Mutations in an antibody Fv against a Kocuria DUF5666 protein

The target is a DUF5666 domain-containing protein from Kocuria: MRRLPRTTAAAAAALLLAGTVAGCAEETELTQADQSGVPTEELVGETMTLTGEVQAVLAHQVIAIGAEDTLVMAEQLPEGIMVGDEVEATGTVEERDVFTVDDFESLQAVTDQETAQLYVDRGEEPILVDATVTAAD

The starting Fv, with heavy (HC) and light (LC) chains each numbered sequentially: VH: QVQLVQSGAEVKKPGASVKVSCKAFGYTFTKRAMHWVRQAPGQGLEWVGWILPLSGKTNYAQKFQGRVTMTRDTSISTAYMELSRLRSDDTAVYYCARKRPGPSGLGIWGQGTMVTVSS VL: DIQMTQSPSSVSASVGDRVTIACRASESVNKYLNWYQQRPGKAPQLLIYAASNLHSGVPSRFSGSGSGTDFTLTINSLQPEDFATYYCQQSNSPTLTFGGGTKLEIK

Predicted starting complex, target first:
Amino acid sequence: MRRLPRTTAAAAAALLLAGTVAGCAEETELTQADQSGVPTEELVGETMTLTGEVQAVLAHQVIAIGAEDTLVMAEQLPEGIMVGDEVEATGTVEERDVFTVDDFESLQAVTDQETAQLYVDRGEEPILVDATVTAAD
Amino acid sequence: QVQLVQSGAEVKKPGASVKVSCKAFGYTFTKRAMHWVRQAPGQGLEWVGWILPLSGKTNYAQKFQGRVTMTRDTSISTAYMELSRLRSDDTAVYYCARKRPGPSGLGIWGQGTMVTVSS
Amino acid sequence: DIQMTQSPSSVSASVGDRVTIACRASESVNKYLNWYQQRPGKAPQLLIYAASNLHSGVPSRFSGSGSGTDFTLTINSLQPEDFATYYCQQSNSPTLTFGGGTKLEIK
């Protein structure tokens, strides 16, 4: 008998979301787990469902969601996805260095210079990969 | 919850320096650029520059290159802007500001710090 | 640097009026154009980002449009609290630049 993955981090993230102040973007469940001190090794390999507002469409298959720009790599993004859309993303947590200096020009084209530099500077971090992204509205 | 709180008003003589602080609350300080914008009395907004708190990298408007220094202390989530060789036309309110999440406008502003330069 | 030109520099209008403020960039800024409201004695506040997106908490009577070099802020059904100076600002280039401002006065 195989056990399904636990979603412990998602439960903690849901509690923190209840305290969000009106007019502010909400942190994703992954950000909340990280800020609560959940070790990265406990997150990597877990399946998580994240909800958040799209902050950027950074590449064909990469978006940033939530107040802390959680990166989500999807196999296919919903057609017409836009900044400001509320989405639900389900995928696997992995550590990835998504953007390097080679990506700076393409990132600057869809963002601005300081945001592109911030993405290049992030290095390896927990992100969501192989994600299915749907509208959460 | 997200808030920027600046240091108090300063009165300086020409030729002096001023250092304004901006303490961030309610977000991960290193994940956003900190911008500085000034406004002379009765005038429009003028961008001074930004600092990336993670790396300390800066970008200054040409007008301020050589006179402005932006720094930060990540252990207390505080950014600083120092302007040297002050002139009377540096009299202004100096704001720190942070972008809203993602690549967009300056959604969070400090309360402003009045710097008066007079002989 | 990208020059931002606002017009008019000031406008007088009555409560309930529709007001339109224009912003022109010296070169394309794509959709990376923001609008701010500044009430007397207060810090600026973001109204519109990326040409047309309302910042959280901004009333729906505000709207933005445009891309490239020509942008418009529209206030439908002007309210007494809308007395302020309005600034456009481009974020397409490494150096941010603001328009000169448009002062909106109630008549």

Every structure and every effect on binding here is computed, not measured.

1. The first candidate puts tyrosine in place of HC Arg32, a CDR-H1 residue that hydrogen-bonds to the backbone of target Ala67 and forms a salt bridge with target Asp69. Predicted affinity rises, and this becomes the incumbent, the design that subsequent mutations build on. The tyrosine keeps the backbone bond and rests against target Glu68. The pose shifts, with HC Arg100 taking up Asp69 and also reaching target Gln55 and Ala67, so the gain may owe as much to this rearrangement as to the ring.

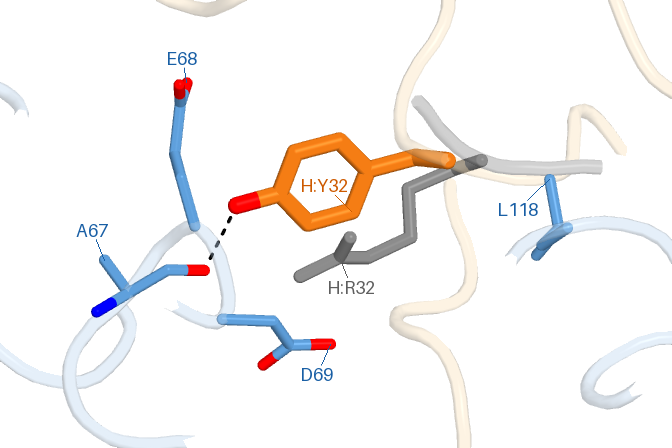
Tyrosine in place of HC Arg32 near target Ala67, Glu68 and Asp69, with the old side chain gray, the new one orange and target residues blue. Throughout, dashed lines are the polar contacts of just the one model drawn; the text follows the consensus of the predictions, so the two can differ.

2. Three mutations come together: serine in place of HC Ala33, which lies against target Glu114; histidine in place of HC Ser55, which hydrogen-bonds to target Asp121; and asparagine in place of LC Lys31, which has no consistent partner. The candidate comes out ahead in the prediction, and all three are carried forward. HC Ser33 adds a hydrogen bond to Glu114, while HC His55 only grazes Asp121. The new bond is a plausible contributor, but its effect cannot be separated from the other changes.

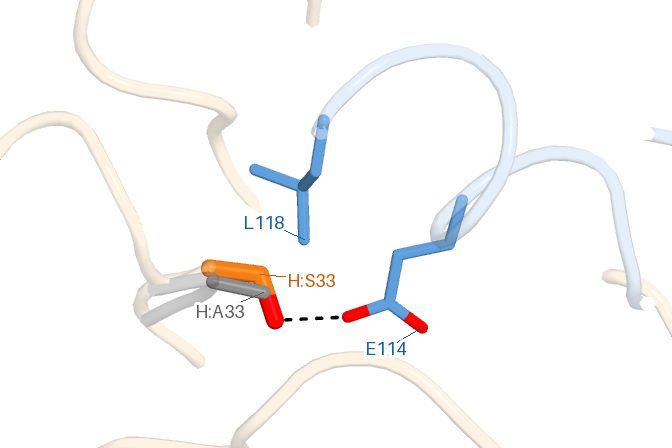
Serine in place of HC Ala33, with target Glu114 and Leu118.

3. Glycine goes in place of HC Arg100, the CDR-H3 residue now bonded to target Gln55, Asp69 and the Ala67 backbone. Computed binding goes down sharply. No reliable pose emerges, probably because glycine supplies none of these side-chain interactions and also loosens the loop.

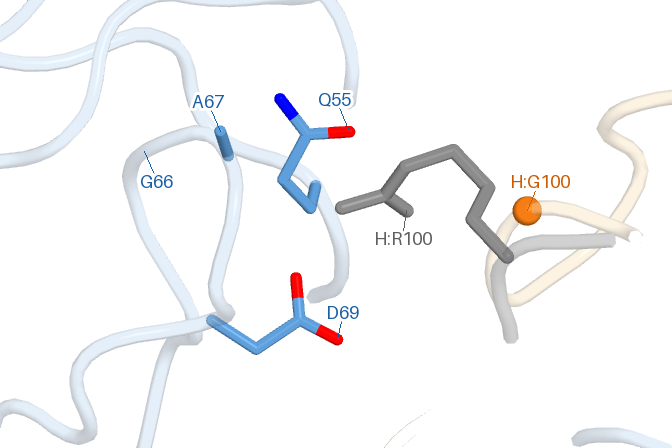
Glycine in place of HC Arg100, overlaid on the earlier pose, with target Gln55, Ala67 and Asp69.

4. In CDR-H1, aspartate is tried in place of HC Tyr27, which just brushes target Glu68. Predicted affinity falls steeply. The aspartate is equally peripheral, but HC Lys31 stops packing against Glu68. The ring may support the loop's shape, and a carboxylate near Glu68 could add repulsion.

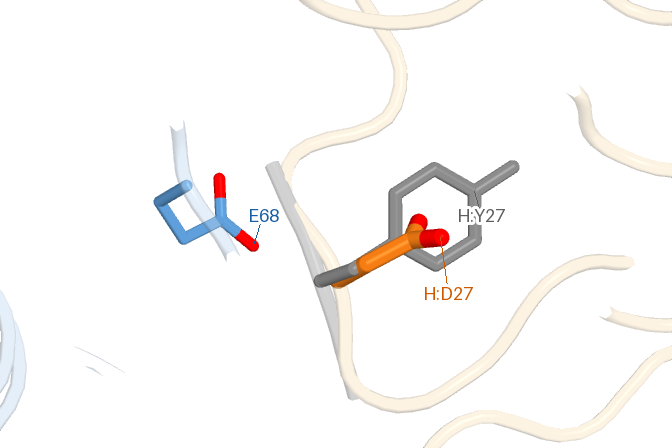
Aspartate in place of HC Tyr27, beside target Glu68.

5. This candidate has arginine in place of the same HC Tyr27, at the fringe of target Glu68. It comes out behind in the prediction. The arginine reaches target Asp34 and bonds to its backbone, while Glu68 gains contacts with HC Tyr32 and Arg98 at the expense of HC Thr28 and Lys31. The new interactions apparently do not repay the disturbance to CDR-H1.

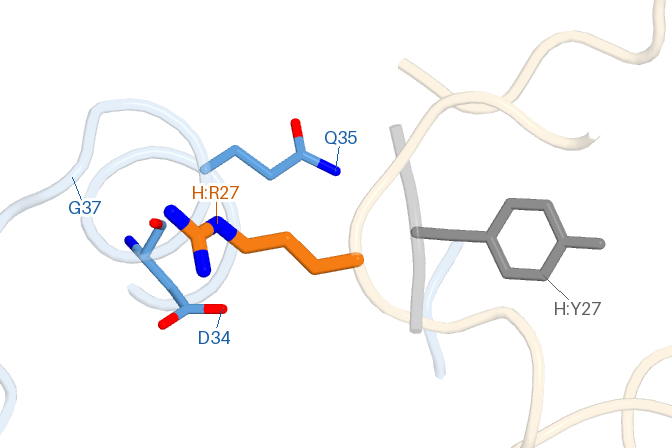
Arginine in place of HC Tyr27, with the old binder overlaid on the new pose near target Asp34 and Gln35.

6. Valine stands in place of HC Pro101, which nestles against target Thr115, Leu118 and Tyr119 from CDR-H3. The mutation is predicted to be very harmful. In a shifted pose, valine touches target Asp69 and Tyr119 but leaves Thr115 and Leu118. Proline's compact ring probably both fits this helical surface and sets the turn of the loop.

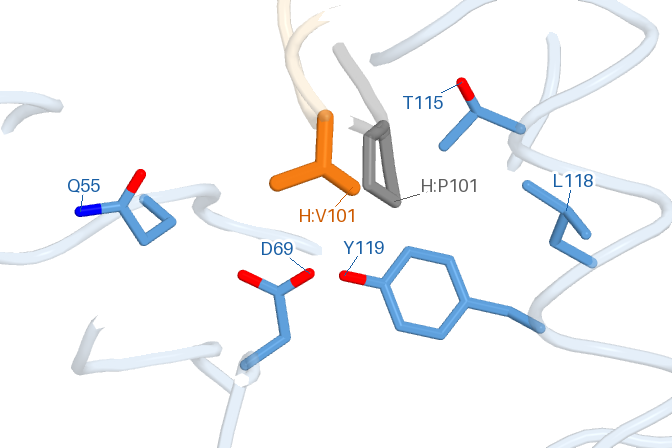
Valine in place of HC Pro101, with target Asp69, Thr115, Leu118 and Tyr119.

7. Glutamine in place of HC Arg100 offers a neutral polar group to the arginine's partners, target Gln55, Ala67 and Asp69. Predicted affinity falls a long way. The complex has no dependable pose, so I can only infer that a shorter, uncharged side chain cannot bridge these residues.

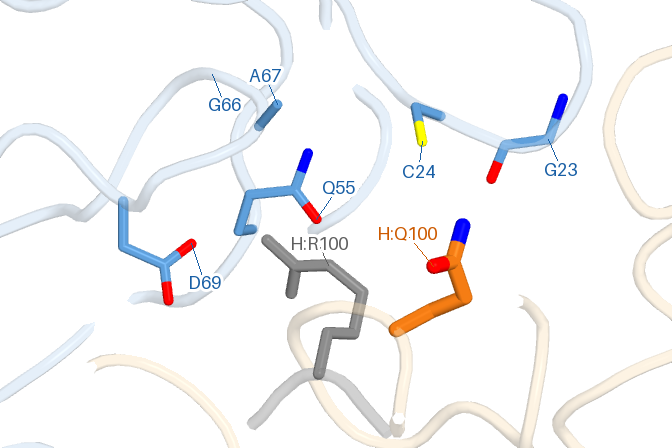
Glutamine in place of HC Arg100, overlaid on the earlier pose, with target Gln55, Ala67 and Asp69.

8. In CDR-L3, aspartate goes in place of LC Pro94, which has no persistent target contact in the incumbent. Computed binding goes up, making this the new incumbent. The aspartate only skims target Gln113, and the contacts do not explain the gain.

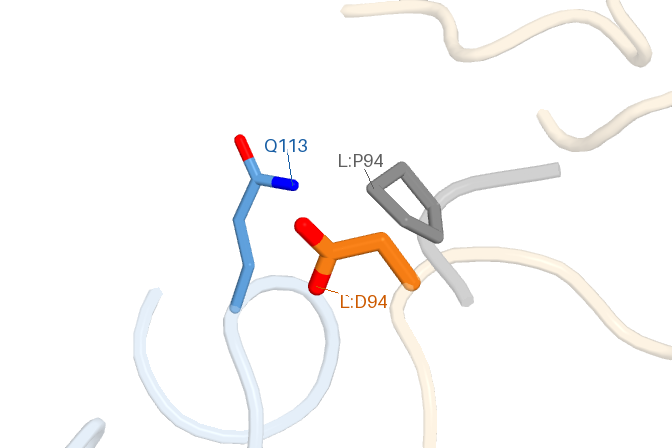
Aspartate in place of LC Pro94, beside target Gln113.

9. The candidate combines lysine in place of HC Tyr27, histidine in place of HC Arg100 and lysine in place of HC Pro101. The tyrosine grazes target Glu68, the arginine holds target Gln55, Gly66, Ala67 and Asp69, and the proline meets target Asp69, Thr115, Leu118 and Tyr119. The set comes out far behind in the prediction. Without a trustworthy pose the cause is unclear, though adding lysines is evidently not enough on this acidic surface.

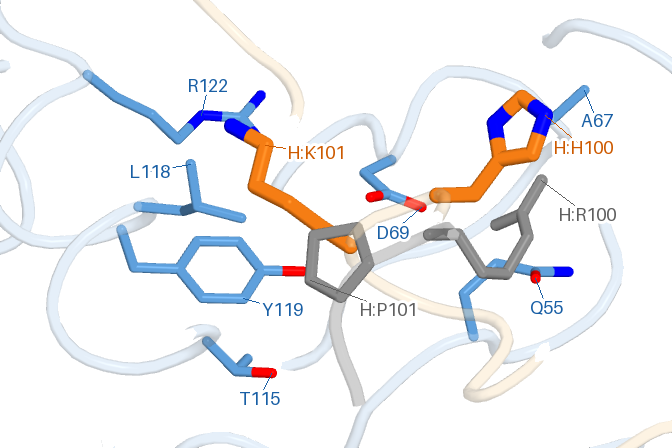
Lysine in place of HC Pro101 and histidine in place of HC Arg100, with target Gln55, Asp69 and Tyr119.

10. Glutamine in place of HC Arg100 is joined by serine in place of HC Gly102 and phenylalanine in place of LC Tyr49. The arginine pairs with target Asp69, the glycine backbone bonds to target Thr115, and the framework tyrosine bonds to target Glu53. Computed binding drops heavily. Glutamine hardly reaches target Gln55, serine lies against target Thr111 and Thr115, and phenylalanine meets target Val83. Each site gives up polar bonding, so any of them could contribute.

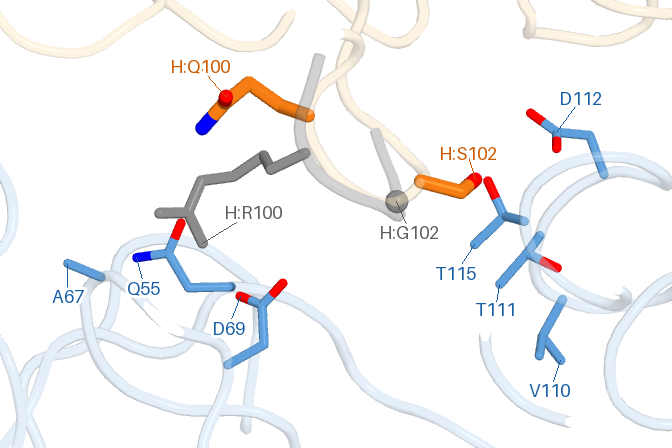
Serine in place of HC Gly102 and glutamine in place of HC Arg100, with target Gln55, Asp69, Thr111 and Thr115.

11. Leucine in place of HC Arg100 presents a hydrocarbon to target Gln55 and the loop from Gly66 to Asp69. This is predicted to be strongly harmful. The pose moves, leucine finds no lasting partner, and HC Lys31 loses its salt bridge to target Glu68. The arginine's polar bonds seem to position the neighbouring CDR as well.

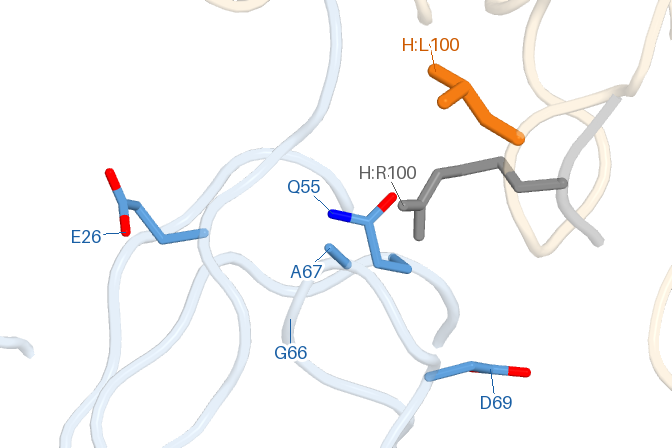
Leucine in place of HC Arg100, with target Gln55, Gly66, Ala67 and Asp69.

12. Here we have isoleucine in place of HC Thr30, tryptophan in place of HC Pro101 and valine in place of HC Pro103. The old residues respectively brush target Leu118, cover the target patch around Thr115 and Tyr119, and touch target Val83. Predicted affinity falls markedly. There is no convincing pose; added bulk and the loss of both prolines may distort CDR-H3.

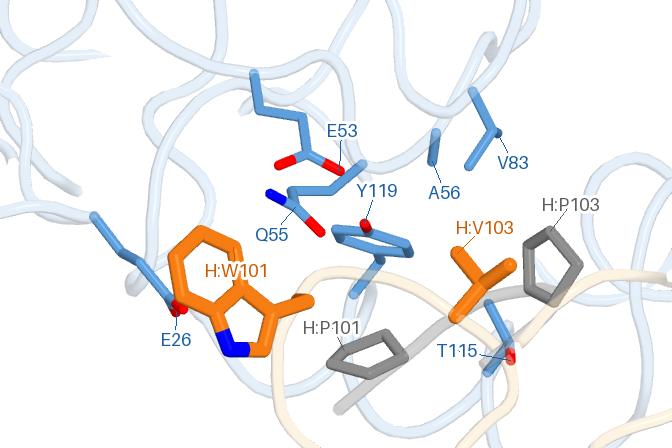
Tryptophan in place of HC Pro101 and valine in place of HC Pro103, overlaid on the earlier pose, with target Val83, Thr115 and Tyr119.

13. Glycine is put in place of HC Lys31, which forms a salt bridge with target Glu68 but also lies against the like-charged target Arg122. The candidate ends up far behind in the prediction. Glycine makes only glancing contact with target Leu118, and HC Thr28 loses its hydrogen bonds to Glu68, although HC Tyr32 gains one. Holding Glu68 in position appears to outweigh any repulsion from Arg122.

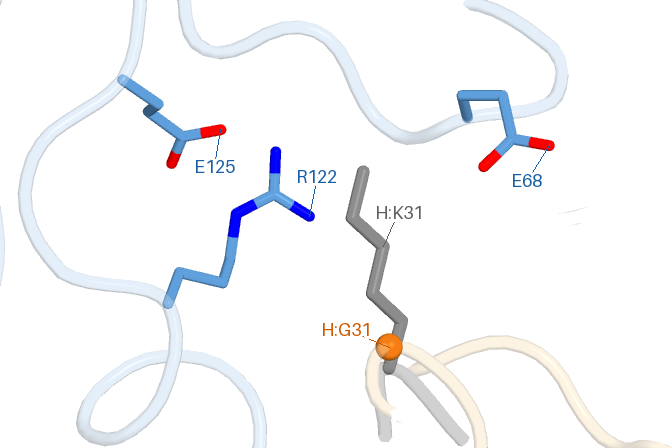
Glycine in place of HC Lys31, with target Glu68, Arg122 and Glu125.

14. CDR-H3 receives isoleucine in place of HC Lys99, histidine in place of HC Arg100 and leucine in place of HC Pro101. The lysine pairs with target Glu114, the arginine pairs with target Asp69, and the proline sits on the target helix. Computed binding goes down severely. No pose is well defined, plausibly because the salt bridges and the proline's constraint disappear together.

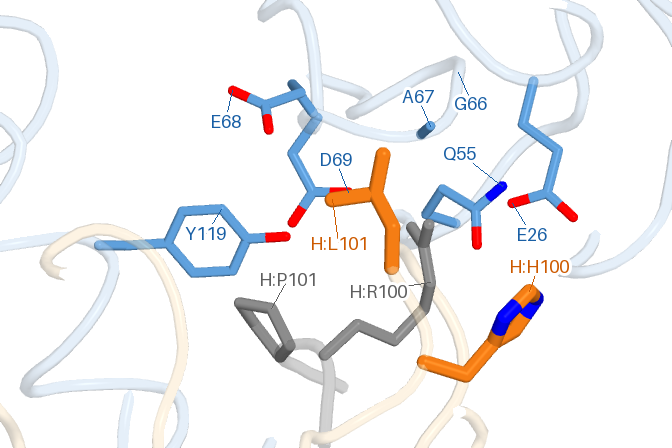
Leucine in place of HC Pro101 and histidine in place of HC Arg100, overlaid on the earlier pose, with target Gln55, Asp69 and Tyr119.

15. Serine returns in place of HC His55, with arginine in place of HC Lys99 and glutamine in place of HC Arg100. The histidine skims target Asp121, while the basic residues pair with target Glu114 and Asp69 respectively. Predicted affinity falls. HC Ser55 bonds to Asp121 and HC Arg99 bridges target Asp112 and Glu114, but glutamine scarcely meets target Gln55. The loss is milder than in other candidates with this glutamine, so its companions may partly compensate.

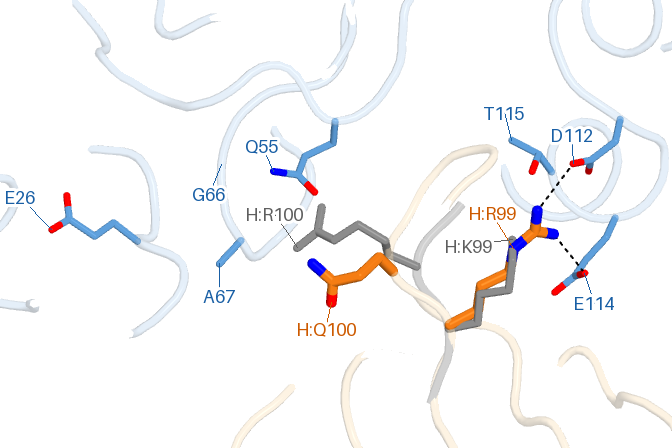
Glutamine in place of HC Arg100 and arginine in place of HC Lys99, with target Gln55, Asp112 and Glu114.

16. This candidate carries arginine in place of HC His35, serine in place of HC Leu54 and asparagine in place of HC Gly102. The histidine bonds to target Glu114, the leucine leans on target Asp121, and the glycine backbone bonds to target Thr115. The combination is predicted to be very harmful. Arginine forms a salt bridge with Glu114, serine bonds to Asp121, and asparagine touches target Ala56 and Thr111. However, the pose shifts and HC Arg100 loses its packing on target Gln55 and its bond to target Ala67, which may cost more than the new contacts return.

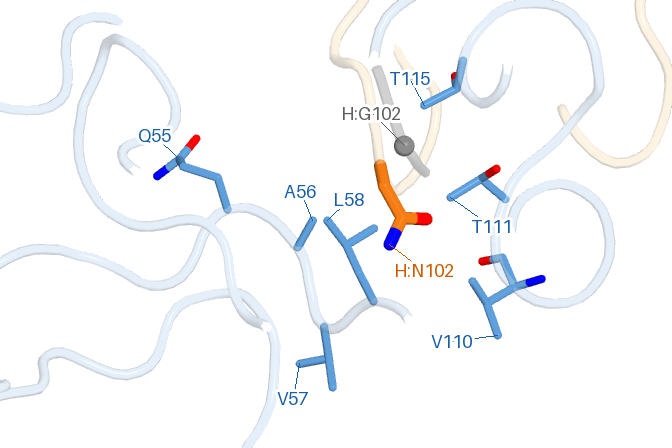
Asparagine in place of HC Gly102, with target Ala56, Thr111 and Thr115.

The best design overall is candidate 8: VH: QVQLVQSGAEVKKPGASVKVSCKAFGYTFTKYSMHWVRQAPGQGLEWVGWILPLHGKTNYAQKFQGRVTMTRDTSISTAYMELSRLRSDDTAVYYCARKRPGPSGLGIWGQGTMVTVSS VL: DIQMTQSPSSVSASVGDRVTIACRASESVNNYLNWYQQRPGKAPQLLIYAASNLHSGVPSRFSGSGSGTDFTLTINSLQPEDFATYYCQQSNSDTLTFGGGTKLEIK

It carries HC Tyr32, Ser33 and His55 with LC Asn31 and Asp94. Its predicted binding is far better than that of the starting Fv, with moderate confidence in the modelled interface.

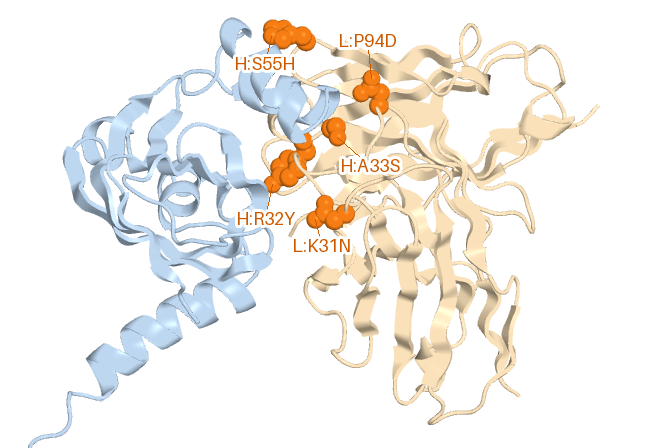
The final complex, with the target pale blue, the binder pale orange and side chains that differ from the start as orange spheres.

Against this target, the predictions favor precisely placed basic residues, mostly on a heavy-chain interface. HC 100 wants arginine, whose reach and charge link target Gln55, Asp69 and the Gly66 and Ala67 backbone. In CDR-H1, they favor HC Thr28, Lys31 and Tyr32 gathered around target Glu68, with HC Tyr27 retained despite its slight contact. Target Glu114 is met by HC Ser33, His35 and Lys99, a set of hydrogen-bond donors whose members are never tested singly. Against the target helix, compact HC Pro101 is preferred, and probably HC Gly102 too, while aspartate is favored at LC 94 for unclear reasons. The changes to avoid are replacing HC Arg100, adding bulk to the CDR-H3 turn, and gaining peripheral contacts at the cost of those around target Glu68.